Substitutions in a helical minibinder against a DUF3365 protein

The target is a DUF3365 domain-containing protein from Rhodospirillales: MLKGVMTGLLFGCLAASPAMAQDMEALKGEAKNVMMKFGGALKGELKAGMEAGGPVNAIGVCNEKAPAIAAKVSGETGWTVRRTSHKLRNPASAPDALEQKVLQTFLDRIAKGEAAADLAFATVVEENGKKTFRFIKAIPTEELCLNCHGEKLNPEVVAKLDKVYPGDKARGFKPGEMRGVFTLSKPL

The starting binder has 66 residues: DDDDWAALDFLAVFLDFMEDAAEFLLAMRRGGGGDDDRRRIQRMVRRMMRMFDRNFDKMQRKMEKQ

Co-folded model of the target and the binder:
């Protein structure tokens, strides 16, 4: 009489949901640790670069050594860490299909009043029998960003930037807006 | 946990700023002039480095206490 509905609900609820939720929480914790590992290694190189040659040298460290640091962290952890945005300066950072959908969803939620700093998305995708954990975290616009992207820039600097990057969409961010996202992945 | 993400948000902001600073310095060399803007960007880099260092150290100490 009862029922197969009750048995099916109990079985499905108890067996799958708690284990999957714990796996996702653990993977989010791993993502934080990977980012701290990258940040710590980068901090060491930046400090050495600043001491050796000041701000111009530190800029060079970010552009020349950060990819190698990211590759080392990726080799040690199995994670990939990247940034992308709905407003790109560098076309090489373009979002993939999942990232485009998540970026639009975050923009819609911000337009409805949610804070960018509170926005994150996690999922497992499967392609060709392989599962990948994807974690996407919104980056809020900080006040200091505005000195490079926003209203404080000299118009002549902006004009020169337009000549170098005629498709540059990264200008005009305001505090509280989303700058872009961290996008992390790990093969499962 | 919220403080952990705040420091990691700073990491993203910092990396983005350093990429922009490189592009601005390159653009100014090609166009010539702009000593005031060049010095402004270098001051901004020093400030961002201090902010990054403080936020990252604070986050690292917090995670070590857990």
């Amino acid at each position: 009489m009862l029922k197969g509905v009750m048995t099916g609900l109990l079985f499905g609820c108890l067996a799958a949901s708690p284990a999957m939720a714990q796996d996702m929480e653990a993977l989010k914790g791993e993502a934080k640790n990977v980012m701290m590992k990258f940040g710590g290694a980068l901090k060491g190189e930046l400090k050495a670069g600043m001491e050796a040659g000041g701000p111009v040298n530190a800029i060079g460290v970010c552009n020349e050594k950060a990819p190698a640091i990211a590759a080392k962290v990726s080799g040690e952890t199995g994670w990939t860490v990247r940034r992308t945005s709905h407003k790109l300066r560098n076309p090489a950072s373009a979002p993939d299909a999942l990232e485009q959908k998540v970026l639009q969803t975050f923009l819609d939620r911000i337009a409805k009043g949610e804070a960018a700093a509170d926005l994150a998305f996690a999922t497992v995708v499967e392609e060709n029998g392989k599962k990948t954990f994807r974690f996407i975290k919104a980056i809020p616009t900080e006040e200091l960003c505005l000195n490079c992207h926003g209203e404080k820039l000299n118009p002549e600097v902006v004009a020169k930037l337009d000549k170098v990057y005629p498709g540059d969409k990264a200008r005009g961010f305001k505090p509280g807006e989303m700058r872009g996202v961290f996008t992390l992945s790990k093969p499962l | 946990d919220d403080d952990d993400w705040a420091a990691l948000d700073f990491l993203a902001v910092f990396l983005d700023f350093m990429e922009d600073a490189a592009e601005f310095l390159l653009a100014m060399r090609r166009g010539g002039g702009g000593d005031d803007d060049r010095r402004r960007i270098q001051r901004m880099v020093r400030r961002m480095m201090r902010m990054f260092d403080r936020n990252f150290d604070k986050m690292q100490r917090k995670m070590e206490k857990q």

The site is largely helical, with a hydrophobic stretch running through target M35, M36, F38, L42, L46 and I59. Beside it lie target R83, R89 and R179, and a patch formed by L153, V157 and L161. The binder lays two helices across this surface. All structures and outcomes here are computed, and none has been tested experimentally. Each mutant is built on the baseline, the best design so far, and compared with it.

The first mutant, D16->N/E23->D/D53->F, outperforms the starting design in silico. N16 trades salt bridges with target R83 and R179 for a hydrogen bond to R83, while D23 picks up a salt bridge with target R89. On the second helix, F53 gives up the aspartate's bridge to target K43 and lies against K43, L46 and K47, plausibly extending the hydrophobic interface. The credit cannot be divided, and all three substitutions enter the baseline.

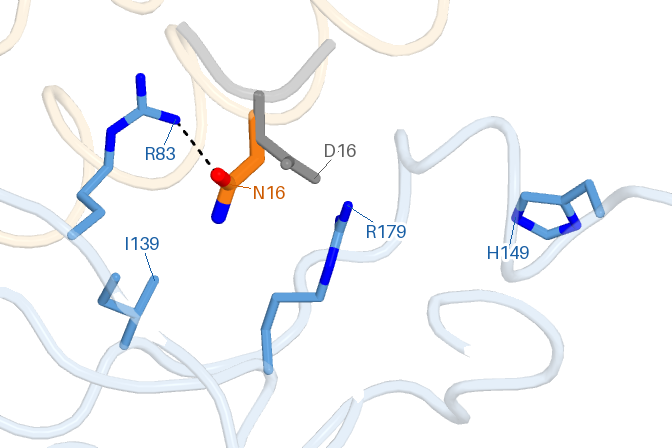
D16->N, with the old side chain gray, the new one orange, and target R83, I139, H149 and R179 blue. These views use one predicted model apiece and draw its polar contacts as dashes; only those that persist from model to model count as bonds in the text.

L15->S/N16->K/L26->A ranks far worse. In the first helix, L15 rests on target F38 and R83, whereas serine only grazes L42 and R83. K16 loses the hydrogen bond to R83 and brings positive charge among the target's arginines. Either could be costly; position 26 has no persistent contact before or after.

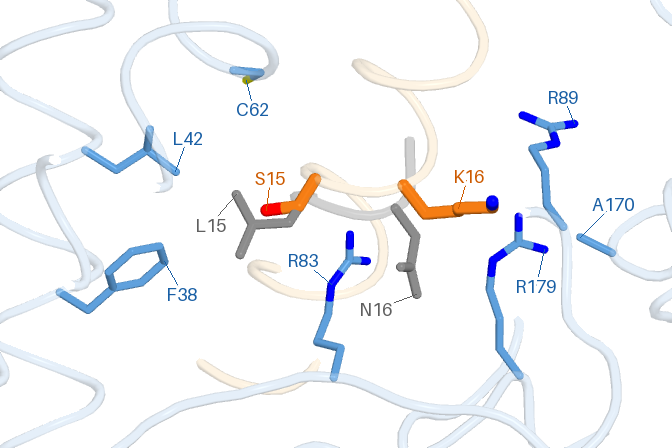
N16->K and L15->S, with target F38, L42, R83 and R179.

R30->H/D37->Q/V45->W gives a large predicted loss. V45, on the second helix, sits against target P55 and I59. Tryptophan adds L46 and a hydrogen bond to the P55 backbone, but contacts shift along the first helix, suggesting that its bulk disturbs the fit. Q37 also loses the aspartate's hydrogen bond to target N154, while position 30 remains peripheral.

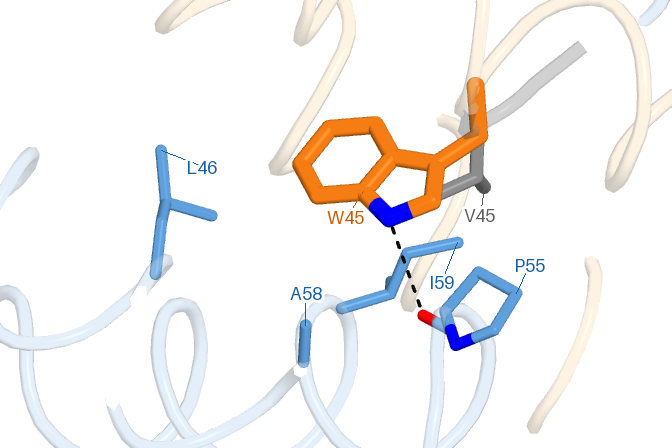
V45->W, with target L46, P55, A58 and I59.

With D1->E/N16->T/Q60->S, the ranking is essentially unchanged, and the baseline stays. Threonine preserves both the hydrogen bond to target R83 and the contact with R179, so a small neutral polar residue seems adequate here. E1 has no regular partner, and S60 loosens the contact with target M36.

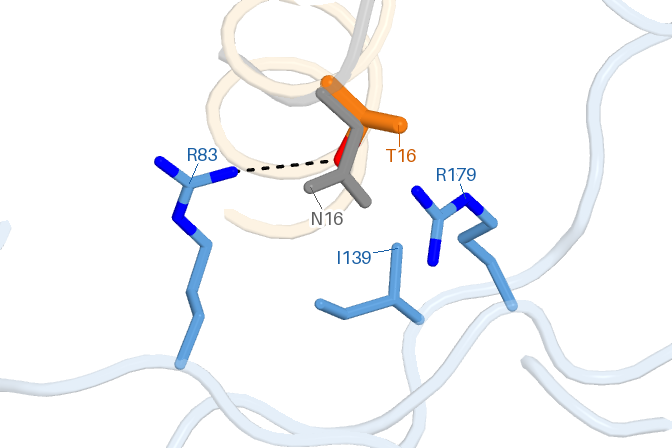
N16->T, with target R83, I139 and R179.

A22->G/M28->F also ranks level with the baseline and is not kept. Position 22 only brushes target I59 and N63 either way, and phenylalanine takes over the methionine's contact with target V157.

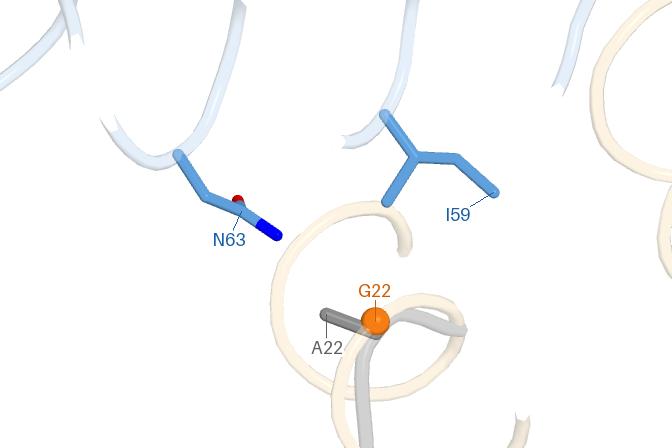
A22->G, with target I59 and N63.

The modelled interaction gets weaker with W5->D/A12->Y. W5, early in the first helix, spreads over target A31, K32, F135, K137 and F182; aspartate offers only a salt bridge to K32. Y12 reaches well beyond the alanine's contact with target I139, touching R83 and R179 through F182 and hydrogen-bonding to the T84 backbone. It may be crowded there, or simply fail to repay the lost tryptophan.

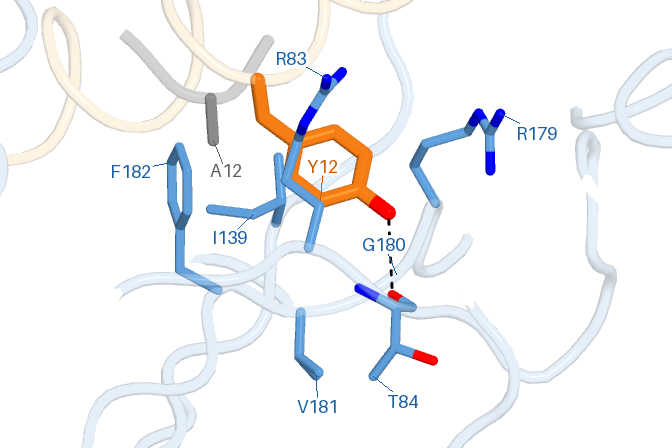
A12->Y, with target R83, T84, I139, R179 and F182.

D1->E/F24->Q/I41->V underperforms in silico. F24 covers target L146, L153, V157, V158 and L161, and the polar glutamine lets go of L153 and V158. That seems the likeliest cause, since position 41 makes only glancing contact and E1, although now near the like-charged target E25, was tolerated earlier.

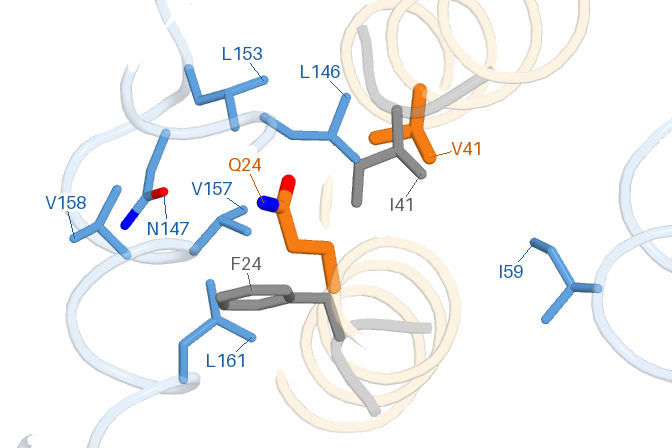
F24->Q and I41->V, with target I59, L146, L153, V157 and L161.

For D1->S/F24->R, there is no clear predicted gain or loss, so the baseline stands. Arginine leaves much of the phenylalanine's patch, but lies along target C148 and V157 and hydrogen-bonds to the N147 backbone, which may compensate. S1 just brushes target K32. Position 24 therefore need not be aromatic, at least in this pairing.

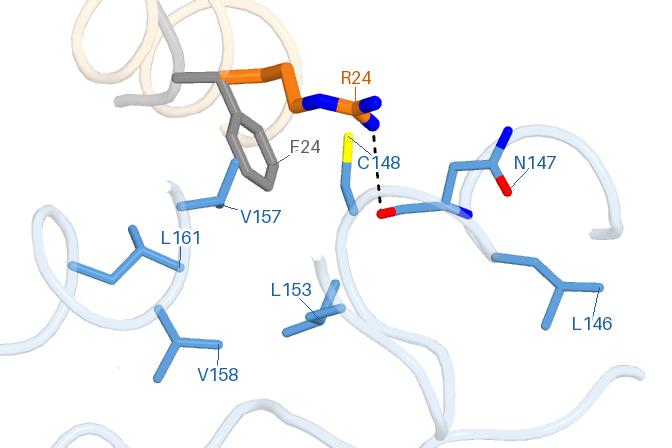
F24->R, with target N147, C148, V157 and L161.

E19->M/D23->E ranks worse. Both positions are in the first helix, and both lose a salt bridge. Methionine cannot pair with target R83 as E19 does, and the restored E23 touches target R89 and Y165 without bridging to the arginine. The result suggests that acids help here when their length suits the partner.

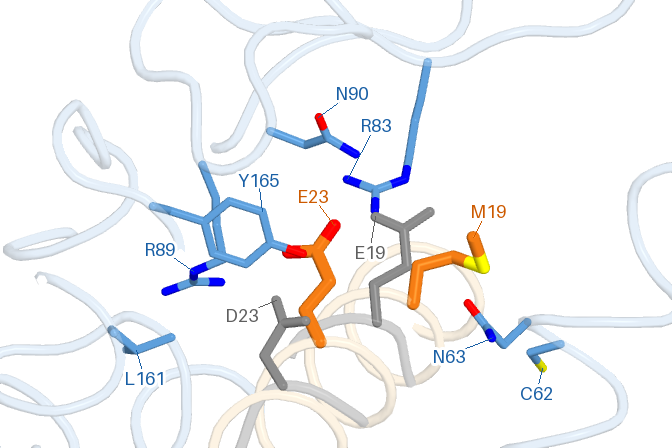
D23->E and E19->M, with target R83, R89, L161 and Y165.

A large predicted loss follows F10->E/L15->G. F10 only skims target E142, and glutamate finds no lasting partner. G15 abandons target F38 and scarcely reaches R83. The missing leucine is the more obvious suspect, particularly as glycine also tends to destabilize a helix.

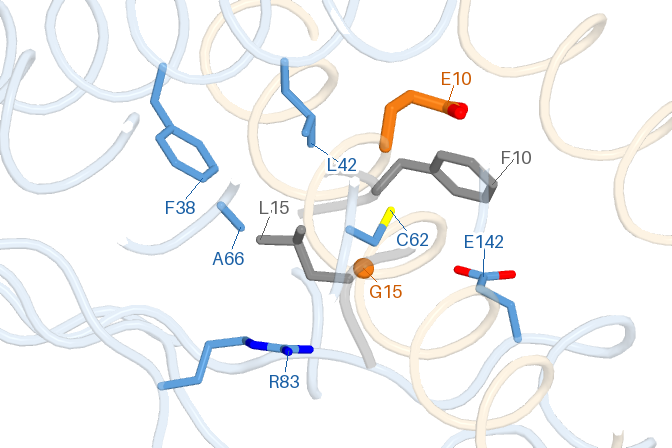
L15->G and F10->E, with target F38, L42, R83 and E142.

M18->Q/M49->L/F56->A ranks far below the baseline. Q18 still meets target I59 and C62, but puts a polar amide against nonpolar side chains. On the second helix, L49 keeps target L46 while exchanging M50 and A58 for P55 and I59. A56 retains only target K43, uncovering M36, G39 and G40, a flat patch well suited to a ring. Any of these could contribute.

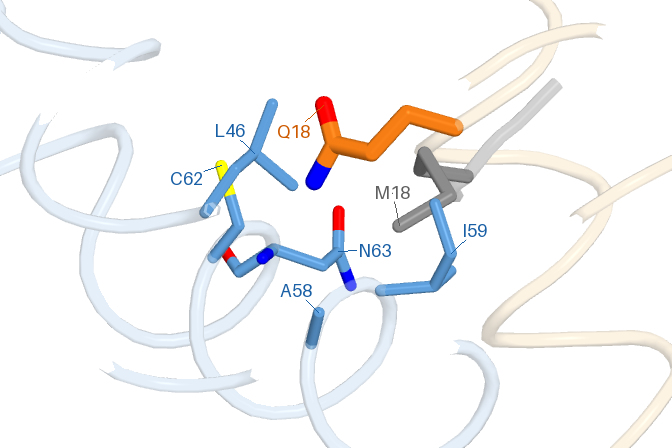
M18->Q, with target L46, A58, I59, C62 and N63.

With L15->N/M18->R/L25->V, the modelled interaction weakens. N15 still touches target F38 but no longer R83. R18 keeps target I59 and C62 and adds A66 and a side-chain hydrogen bond to N63, while V25 retains the leucine's partners, target V56 and I59. Since most contacts survive, the cost may lie in placing polar groups on hydrophobic surface.

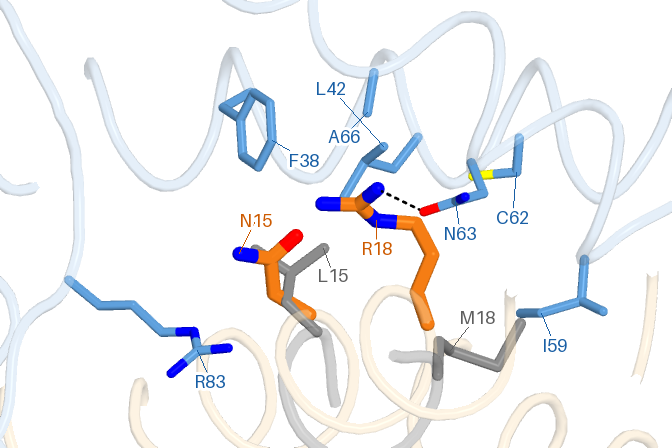
M18->R and L15->N, with target F38, I59, C62, N63, A66 and R83.

F24->A/R46->E/M59->Q comes out as a predicted loss. Alanine all but vacates the patch around target V157, just grazing L161, with nothing like the arginine's backbone hydrogen bond in return. On the second helix, E46 still contacts target P55 and adds M50, and Q59 stays on target M36, so suspicion falls mainly on position 24.

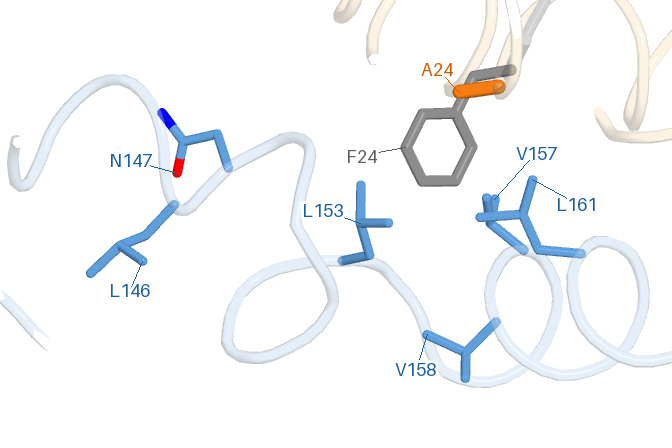
F24->A, with target L146, L153, V157, V158 and L161.

L15->Y/F24->L ranks worse than the baseline. Tyrosine adds target A66 and F182 to the leucine's contacts, but binder W5 loses F182 and binder L11 loses F38, as though the ring displaces its neighbors. L24 holds only target V157, so hydrophobicity alone does not reproduce the phenylalanine's coverage.

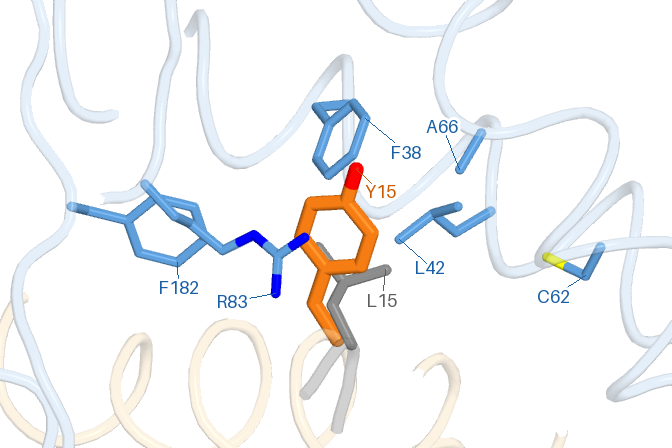
L15->Y, with target F38, A66, R83 and F182.

L11->I/V45->Y/M48->V underperforms the baseline in silico. The beta-branched I11 meets target M35 instead of F38. Y45 adds target V56 to P55 and I59, while binder A21 and L25 lose I59, again hinting that a ring at 45 is too large. V48 keeps the methionine's contact with target L144.

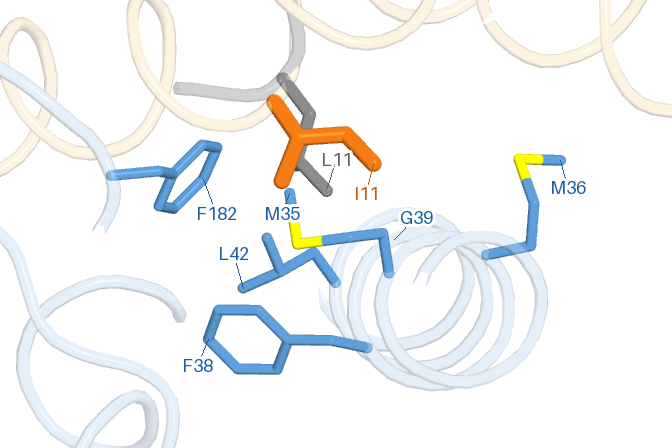
L11->I, with target M35, M36, F38 and F182.

The modelled interaction gets stronger with L8->F/R47->E. F8, in the first helix, meets the same target residues as leucine, K32, M35 and M36, and its ring may fit better against the methionines. E47, in the second, drops the arginine's contact with target L144 and gains none. The contacts do not settle which substitution helps, and both enter the baseline.

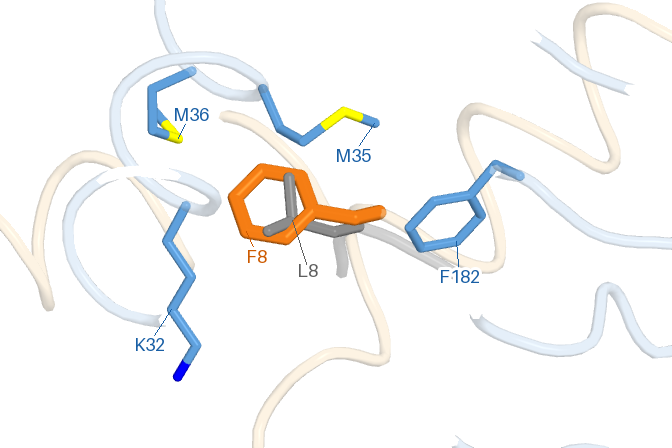
L8->F, with target K32, M35, M36 and F182.

L15->F/E19->D ranks far worse than this new baseline. F15 keeps target F38, L42 and R83 and adds F182; D19 keeps the salt bridge to R83 and adds a backbone hydrogen bond with R89. However, the binder shifts on the target, with W5 losing target A31 and F182, and F8 losing M36. An oversized ring or a shortened acid could each force that adjustment.

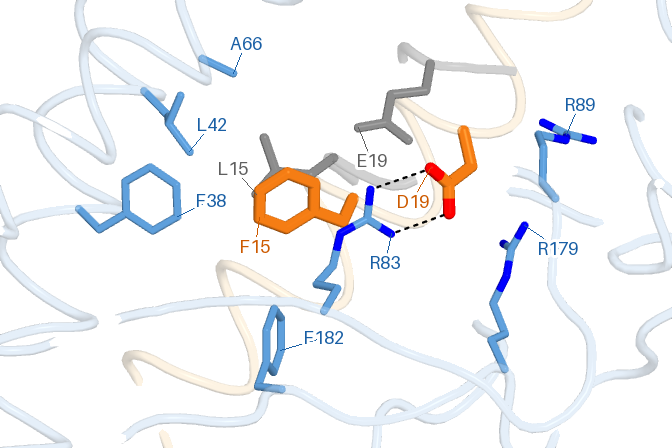
L15->F and E19->D, with target F38, L42, R83, R89 and F182.

The best design overall carries L8->F/D16->N/E23->D/R47->E/D53->F. It ranks far better than the start, and its interface is predicted with confidence: DDDDWAAFDFLAVFLNFMEDAADFLLAMRRGGGGDDDRRRIQRMVREMMRMFFRNFDKMQRKMEKQ

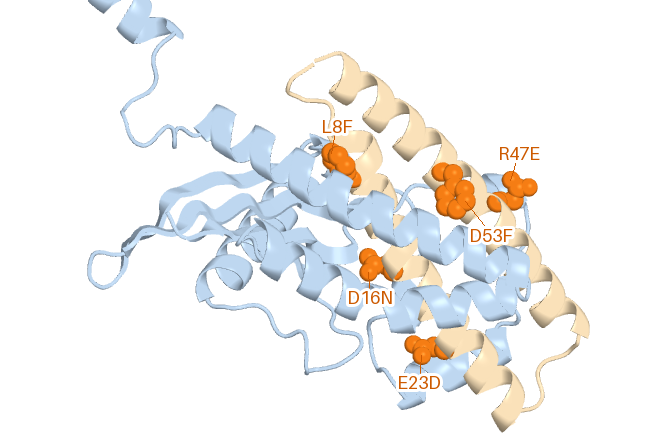
The final complex, with the target pale blue, the binder pale orange, and side chains that differ from the start as orange spheres.

For this target, the predictions favor a broad hydrophobic face with carefully sized side chains, though substitutions came in groups and individual roles are inferred. On the binder's first helix, that means W5 over target F135 and F182, F8 against M35 and M36, leucines at 11 and 15 on F38, and M18 on I59 and C62. Position 15 looks especially demanding, since every mutant with a smaller, polar or aromatic replacement ranks worse. Position 24 favors phenylalanine across the target's V157 patch, with arginine a possible alternative. The second helix supplies a compact V45 at target P55, M49 and F53 around L46, and F56 over G39 and G40.

Facing the target's arginines, the predictions favor a neutral hydrogen-bonding residue at binder position 16, glutamate at 19 for R83, and aspartate at 23 for R89. They argue against lysine at 16, rings at 15 or 45, polar residues at 18, and stripping the large side chains from 5, 24 or 56. Extra contacts from one enlarged residue are a poor guide when its neighbors lose theirs.